Fitting a Minibinder to an Aromatic, Arginine-Rich Site

A surface that mixes exposed aromatic rings with arginines poses two chemical problems at once. The rings offer nonpolar area to bury, while the positive charges beside them are costly to take out of water unless they find polar partners. Here a 94-residue minibinder faces such a site on an NAD(P)H-dependent oxidoreductase from Pseudomonadota. All structures and binding outcomes below are computed, not measured.

Target sequence: MTSPDEKPDNILVVSCHPLERSLCRDLCNHVMERIGSSDHRLNHLDLYEAGFDPVLSASERATYKEPQYLSGAVDKQVRALLEADMLILVFPVWWFGFPALLKGWFDRVWAPGIAYDHGENAGPIKPRLMKLRHCVAVTTMGSPWWVDRFVLGRPVRKVLSRAILGACAPKCRFRMLTLYGADAVARRDVEQFKRRIDGVLTGVLNQGRES

Starting binder sequence: DLIAKLLDEEFLSENSEENMEKIARILMDLYQEIVADKENGGGGSEEFKEKVKEFAALLVLAEEIKDELDDDDDEDDKEDLEDFIRDLEKEFSQ

The two are predicted to dock like this:
């Protein structure tokens, strides 16, 4: 139970999978059910269902150095990000990277004037997402765990934690959960993974209660 | 013997990222040998069982080294390692 003096967090869930029935959608539904049993506010952006256009346009890019980035086509997504206290990403890792729609969401929404500001004289950028306190990535991957950890060095985890969140949201705590070997998972494996998700979400959703 | 090659003085004392790259290559080579041996009917032999044990031991060593060096430590890594080794051992216990 949230303390009487605390307001509910705004939780943005961004999901990305083309098929109506998929492991990723099952995991996303599980995440949303877990959040729905809390008093926090849930905002769900399903990038495929929304028809999100991943392409950063020439006109948008041309305004990067202007006082205001041309965000009109993505204003709804920008507002959802700026209001979020917590971000949960649910997506398959393809080619040890983001699916195109999710990459496009970062390209078009995490823009100058929104997620960060340009540095002076090519200096370091300045973060803007100061209220984003938690990010949880729930992912699936066809490769075994040891290939991701030892062979590739977890490139998606590094890009999310060091590049994107590190530059834009310095107070954000990050967790990444990956269900490996996704093409051959058994129901038992999925249920075990959902319990790991529940453990992480319980910790994140309850942090305001233990002050 | 493969583990002994990894434990040479250069590996233990210096360039940790270069050493992890060597470990990754050995993991890939050994895994490919294990898969090839199983596909050619070699599963169950003492030589095959030794290769599987070497692969598992190398995973444990790689995790210990990575855990000491890596700034992206994940509390699930040890569970993922244990789960993978258990599944690997179960597959070859038959």
């Amino acid at each position: 139970m949230t303390s009487p003096d605390e307001k509910p967090d705004n939780i943005l869930v961004v999901s990305c999978h083309p098929l109506e029935r998929s492991l990723c959608r099952d995991l996303c539904n599980h995440v949303m059910e877990r959040i729905g049993s809390s008093d926090h506010r849930l905002n769900h952006l399903d990038l495929y269902e929304a028809g999100f256009d991943p392409v950063l346009s020439a006109s948008e890019r041309a305004t990067y150095k202007e006082p205001q980035y041309l965000s009109g086509a993505v204003d709804k997504q920008v507002r959802a990000l700026l209001e979020a206290d917590m971000l949960i990403l649910v997506f398959p890792v393809w080619w040890f990277g983001f699916p195109a729609l999710l990459k496009g969401w970062f390209d078009r929404v995490w823009a100058p004037g929104i997620a960060y500001d340009h540095g002076e004289n090519a200096g370091p950028i300045k973060p803007r997402l100061m209220k984003l306190r938690h990010c949880v990535a729930v992912t699936t991957m066809g490769s075994p765990w040891w290939v991701d950890r030892f062979v590739l060095g977890r490139p998606v985890r590094k890009v999310l934690s060091r590049a994107i969140l590190g530059a834009c949201a310095p107070k954000c705590r990050f967790r990444m959960l990956t269900l490996y070997g996704a093409d051959a998972v058994a129901r038992r494996d999925v249920e075990q993974f959902k319990r790991r998700i529940d453990g992480v979400l319980t910790g994140v959703l309850n942090q305001g209660r233990e002050s | 013997d493969l583990i002994a090659k990894l434990l040479d003085e250069e590996f233990l004392s210096e360039n940790s990222e270069e050493n992890m790259e060597k470990i990754a290559r050995i993991l890939m080579d050994l895994y490919q040998e294990i898969v090839a041996d199983k596909e050619n009917g070699g599963g169950g032999s003492e030589e095959f069982k030794e290769k599987v044990k070497e692969f598992a031991a190398l995973l444990v060593l790689a995790e210990e080294i990575k855990d000491e060096l890596d700034d992206d430590d994940d509390e699930d890594d040890k569970e993922d390692l244990e789960d993978f080794i258990r599944d690997l051992e179960k597959e070859f216990s038959q």

In the starting model, the binder's second helix (M20, A24, L27, M28, Y31) and third helix (F55, L59, A62) together cover target W146, F150 and V151. From the fourth helix, L81 meets target W145 and F84 meets target W146. Acidic residues, mostly in that helix and the preceding loop, pair with target arginines. Each variant is made from the best design so far and compared with it.

The first variant carries A62V and E79Y, which are predicted to render the binder far less sticky toward the target. Binder A62 rests against target F150, whereas E79 only grazes target Q192 and R196. A branched valine may crowd the ring, but the variant has no reliable modelled placement, and the edits cannot be judged separately.

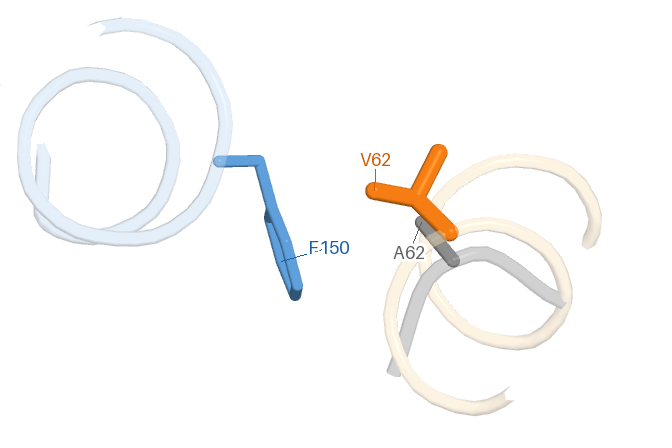
A62V beside target F150, with the old side chain gray, the new one orange and the target blue. Only one of the repeated predictions is pictured each time, with dashes for its possible hydrogen bonds; the text goes by what most predictions agree on, which may be fewer bonds.

Adding A24V, L27N, L59V and A62K is expected to make binding much weaker. All four original residues help cover target W146, F150 or V151. The new contacts are uncertain, but an amide and a charge are plausibly poor partners for this nonpolar patch.

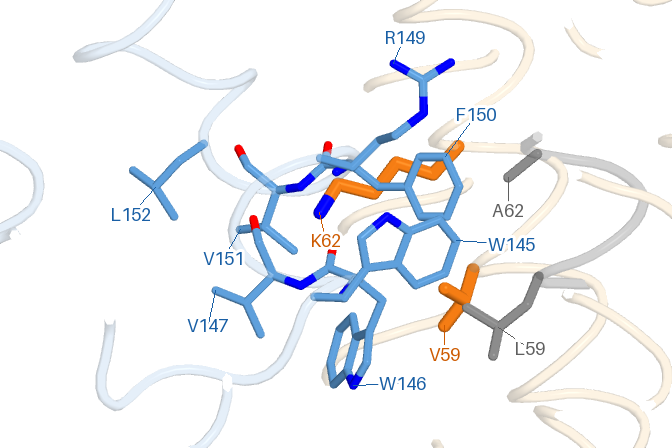
L59V and A62K, overlaid on the earlier pose, near target W145, W146, R149, F150 and V151.

In this binder, L27M, D72P, E75D and L81F together reduce predicted binding. Proline removes the charge that pairs D72 with target R157, and aspartate shortens the reach toward target R175. The other edits reshape side chains lying on the target's rings. With no dependable pose, the cause remains open.

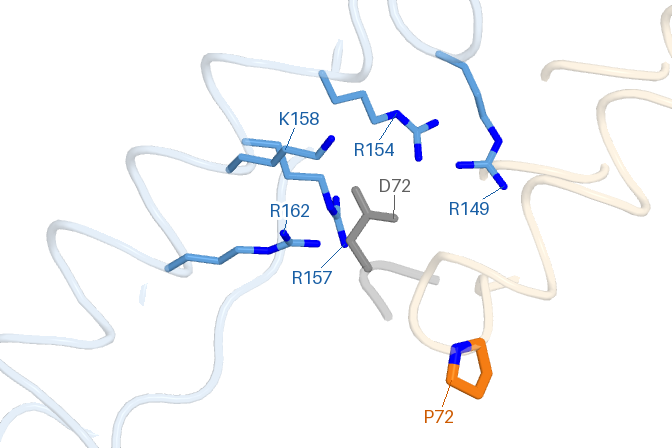
D72P, overlaid on the earlier pose, near target R149, R154, R157, K158 and R162.

Incorporating L27Q, M28E, F55Y and D67V is predicted to reduce affinity sharply. Binder L27, M28 and F55 all touch target W146, while D67 only skims target R149. Surrounding the tryptophan with more polar groups may be costly, although the model settles on no clear arrangement.

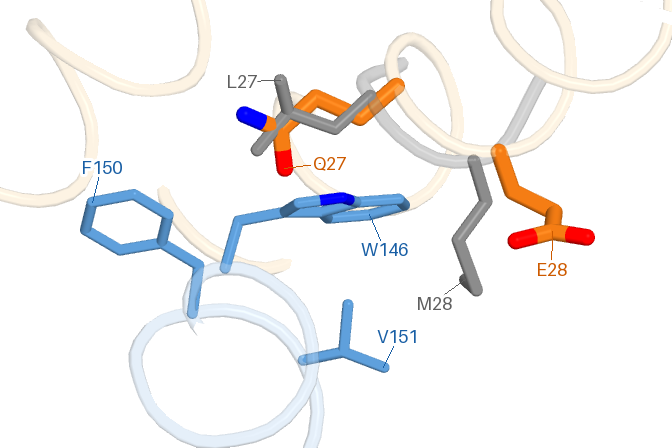
L27Q and M28E, overlaid on the earlier pose, near target W146, F150 and V151.

The pair M28R and F84W renders the binder much less sticky in the prediction. Arginine puts a positive charge where methionine lies against target W146 and V151, and tryptophan enlarges another neighbour of W146. Either could spoil the fit, and no trustworthy structure distinguishes them.

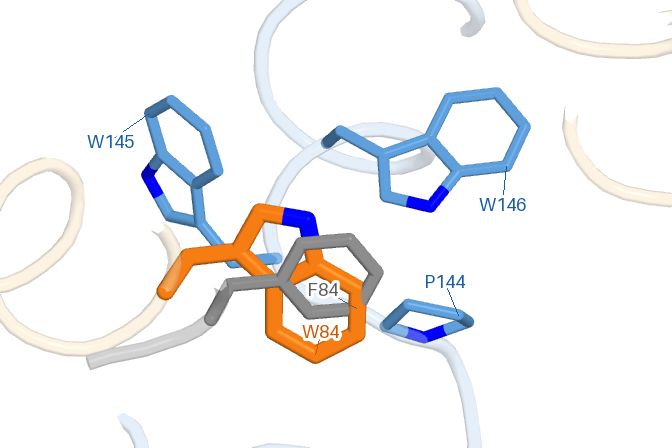
F84W beside target P144, W145 and W146.

Adding F84H alone is expected to make binding tighter. Phenylalanine leans on target W146, whereas histidine lies against target W145 and forms a hydrogen bond to it. A smaller ring that can both pack and hydrogen-bond appears to suit this spot, even though some contacts elsewhere disappear, including the salt bridge from binder E75 to target R175. F84H is carried forward.

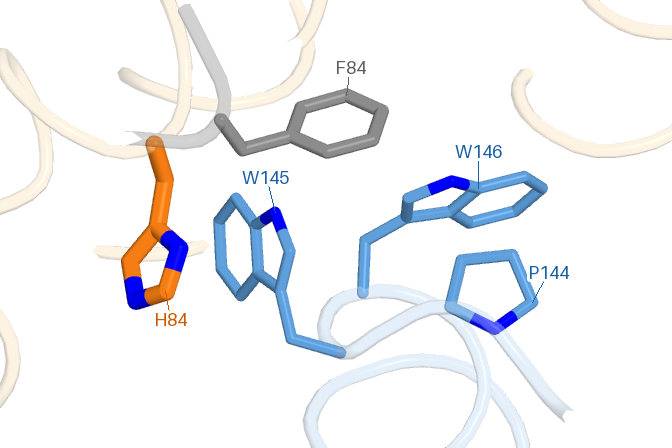
F84H beside target P144, W145 and W146.

In this binder, M20W, A24I, K66Q and H84L greatly reduce predicted binding. Leucine cannot make the histidine's hydrogen bond, and larger residues at 20 and 24 may crowd target F150 and V151. Glutamine removes a positive charge near target K158, but any benefit is hidden in a variant that cannot be placed with confidence.

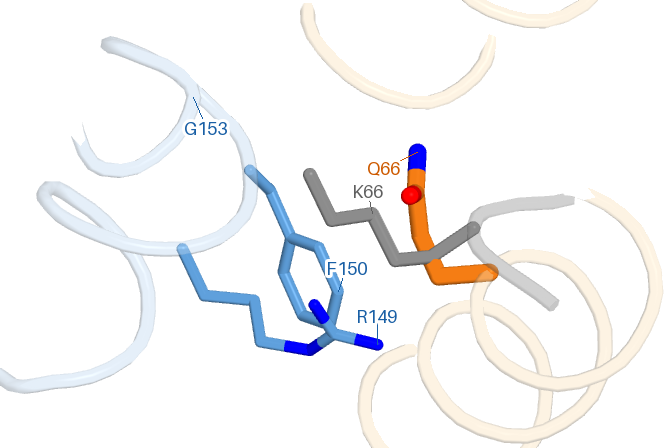
K66Q near target R149, F150 and G153.

Incorporating D71P is predicted to boost affinity. The loop aspartate forms salt bridges with target K158 and R162 and a backbone hydrogen bond to R162. Proline makes no lasting target contact, but neighbouring binder D70 now pairs with R162. The contacts alone do not explain the gain; proline may restrict the loop to a useful shape. D71P is kept.

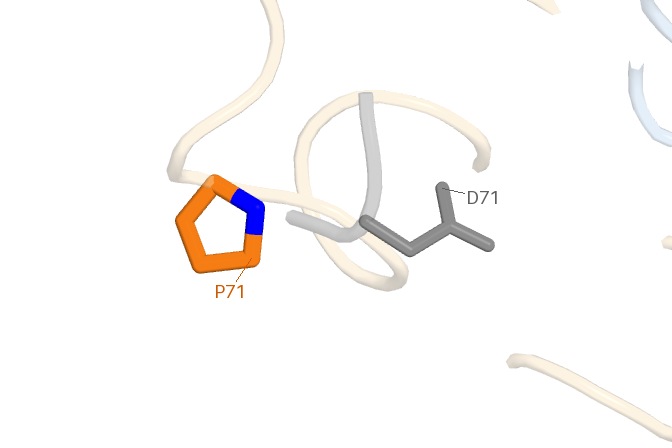
D71P, with the old binder overlaid on the new pose and no target residue close enough to draw.

The single edit L27Q is predicted to render the binder less sticky. Leucine touches both target W146 and F150, while glutamine retains only W146. A branched hydrocarbon seems better suited than an amide to spanning the two rings.

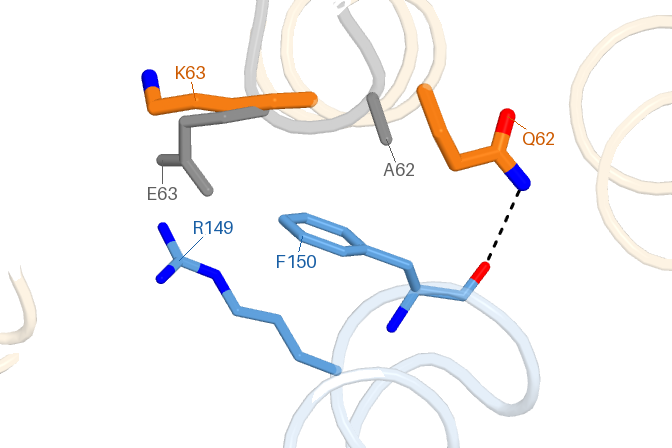
A62Q and E63K near target R149 and F150.

Correction of order aside, the edits drawn here belong to a separate variant.That variant, A62Q with E63K, is tried just before L27Q and on the same design, and adding the pair is expected to make binding much weaker. Lysine reverses the charge that pairs binder E63 with target R149, and glutamine adds polar bulk against target F150. Both are plausible liabilities, but the bound arrangement is uncertain. Neither this pair nor L27Q is kept.

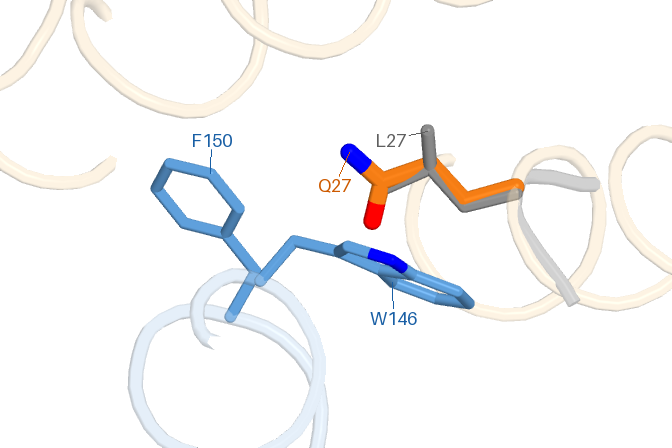
L27Q beside target W146 and F150.

In this binder, Y31W and L81F boost predicted binding. Position 31 stays against target W146, now with a larger ring. Leucine at 81 touches only target W145, whereas phenylalanine also reaches R149 and F150. Binder D77 gains a backbone hydrogen bond to target R149, and H84 gains contact with target Y180. Broader aromatic coverage probably helps, though neither edit is isolated. Both are carried forward.

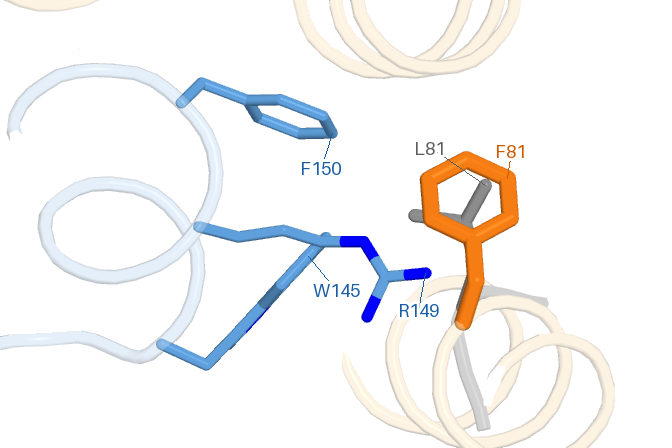
L81F beside target W145, R149 and F150.

Incorporating M20A, D80N, F81Q and I85Q is predicted to reduce affinity severely. The edits trim a side chain touching target F150, neutralize a partner of target R196 and turn two nonpolar neighbours of target W145 into amides. No reliable pose emerges, so lost packing is only a likely explanation.

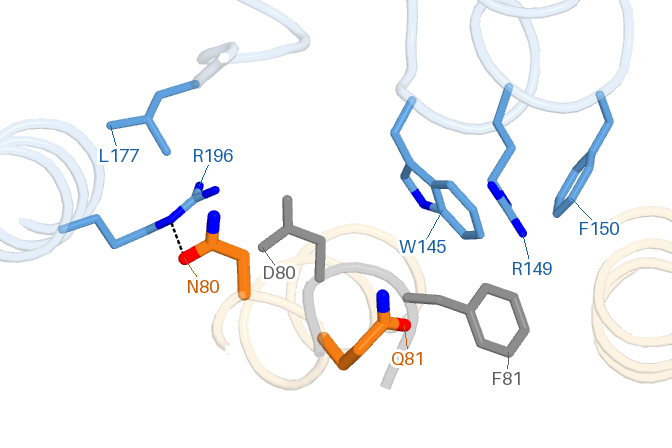
D80N and F81Q near target W145, R149, F150, L177 and R196.

Tried on the design that now contains W31 and F81, L27Q renders the binder less sticky in the model. Position 27 again loses target F150, and binder A24 loses target V151. A new salt bridge from binder D80 to target R175 apparently does not compensate.

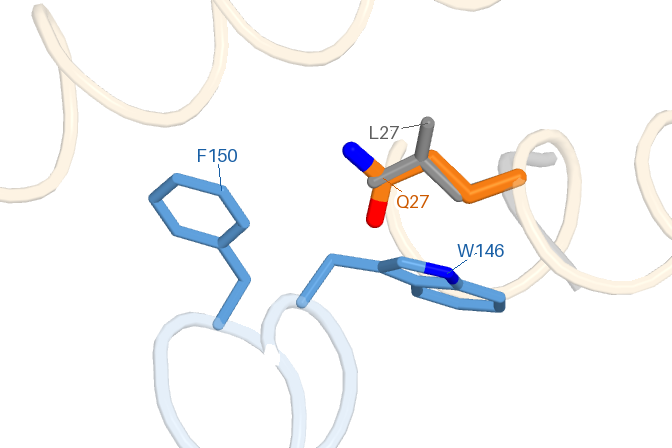
L27Q in the updated design, beside target W146 and F150.

Adding F55W, L59V, A62L and D70W is expected to make binding far weaker. Binder L59 touches target W145, W146 and F150, so shortening it while enlarging residues 55 and 62 may distort the central packing. D70W also removes a charged partner of target R162. The new contacts cannot be resolved.

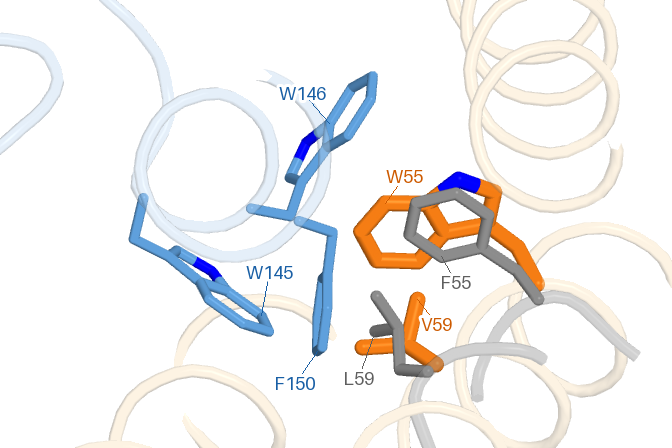
L59V and F55W beside target W145, W146 and F150.

In this binder, A57G, E64I, K66E and D73Y boost predicted binding. Lysine at 66 holds a like charge close to target R149; glutamate instead forms salt bridges with target R149 and R154 while still touching F150. Y73 only brushes R149, and positions 57 and 64 have no persistent target contact before or after. Binder D70 gains bridges to target R154 and R157, and D72 to R162, while binder E63 and D77 lose theirs to R149, and D74 to R157. The charge reversal is a plausible contributor but is not tested alone. All four edits are kept.

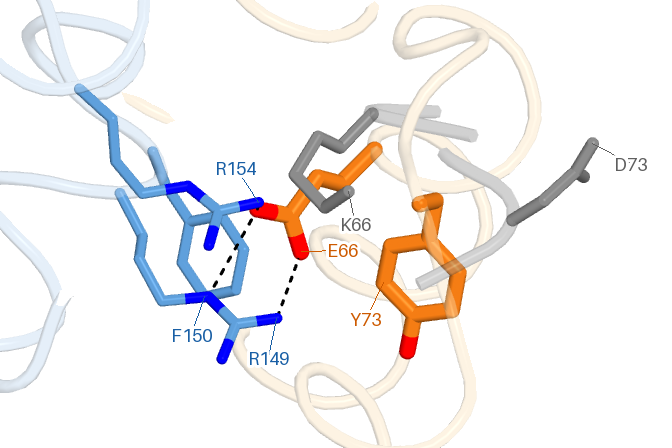
K66E and D73Y near target R149, F150 and R154.

Incorporating M28Y, L59Q, A62F and E63R is predicted to reduce affinity greatly. Glutamine replaces the central leucine, rings enter positions already touching the target's nonpolar patch, and arginine is introduced near target R149. Buried polarity, crowding and repulsion are all possible, but the pose is too uncertain to tell.

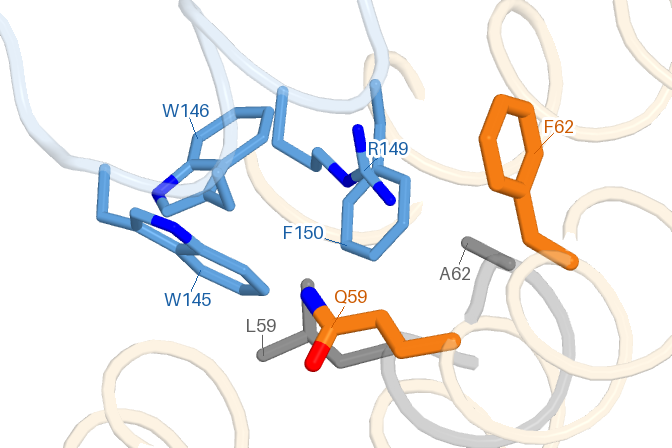
L59Q and A62F near target W145, W146, R149 and F150.

Together, L27F and Y73K are predicted to render the binder far less sticky. Phenylalanine keeps contact with target W146 and F150, but binder M28 loses target V151, perhaps displaced by the ring. Lysine brings a positive charge close to target R149, which tyrosine scarcely touches. Either effect could contribute.

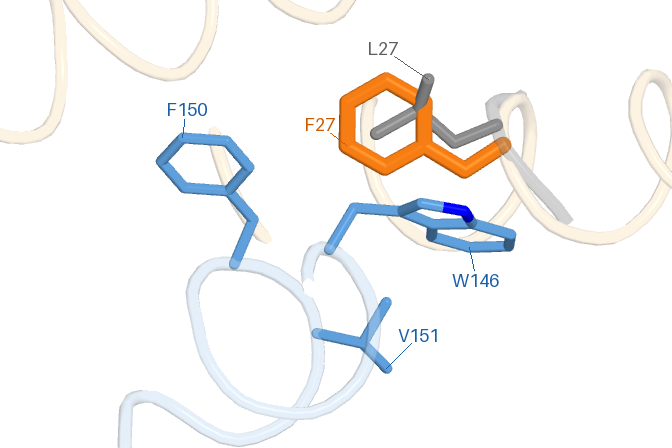
L27F beside target W146, F150 and V151.

Adding D80E is expected to leave binding about the same. Aspartate pairs with target R149, while the longer glutamate pairs with target R196. One salt bridge seems to substitute for the other, and D80 stays.

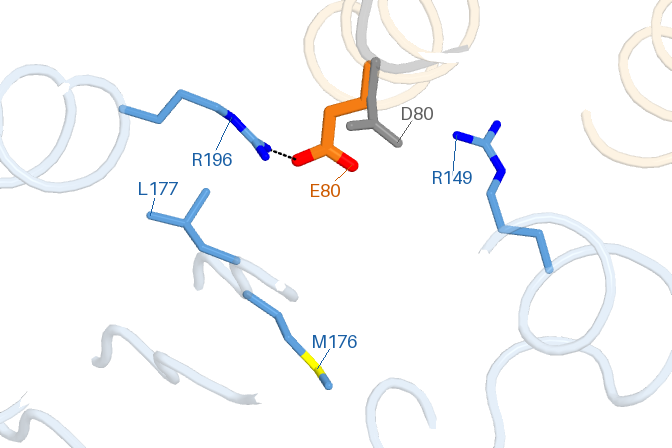
D80E near target R149, M176, L177 and R196.

The best design overall carries Y31W, A57G, E64I, K66E, D71P, D73Y, L81F and F84H. It is predicted to bind far better than the start, with a confidently modelled interface.

Final binder sequence: DLIAKLLDEEFLSENSEENMEKIARILMDLWQEIVADKENGGGGSEEFKEKVKEFAGLLVLAEIIEDELDPDYDEDDKEDFEDHIRDLEKEFSQ

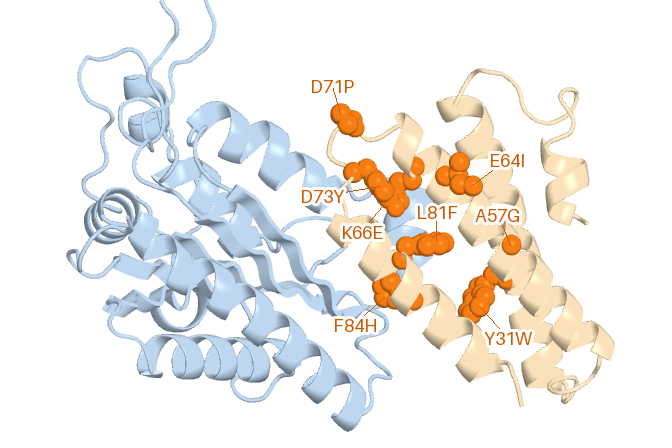
The whole final complex, with the target pale blue, the binder pale orange and side chains that differ from the start as orange spheres.

For this target, the predictions favor a nonpolar centre with an acidic border. Binder M20, A24, L27, M28, W31, F55, L59 and A62 cover target W146, F150 and V151, while F81, H84 and I85 gather around target W145. Leucine is preferred to glutamine at 27, histidine to phenylalanine at 84, and larger aromatic residues at 31 and 81 are favored as a pair. Carboxylates at binder positions 66, 70, 72, 76, 77 and 80 meet target R149, R154, R157, R162 and R175, with proline favored at 71 and either acid acceptable at 80. The predictions argue against polar substitutions in the nonpolar centre, extra bulk at 24 or 62, and positive charges near target R149, although most of these warnings rest on variants with several edits.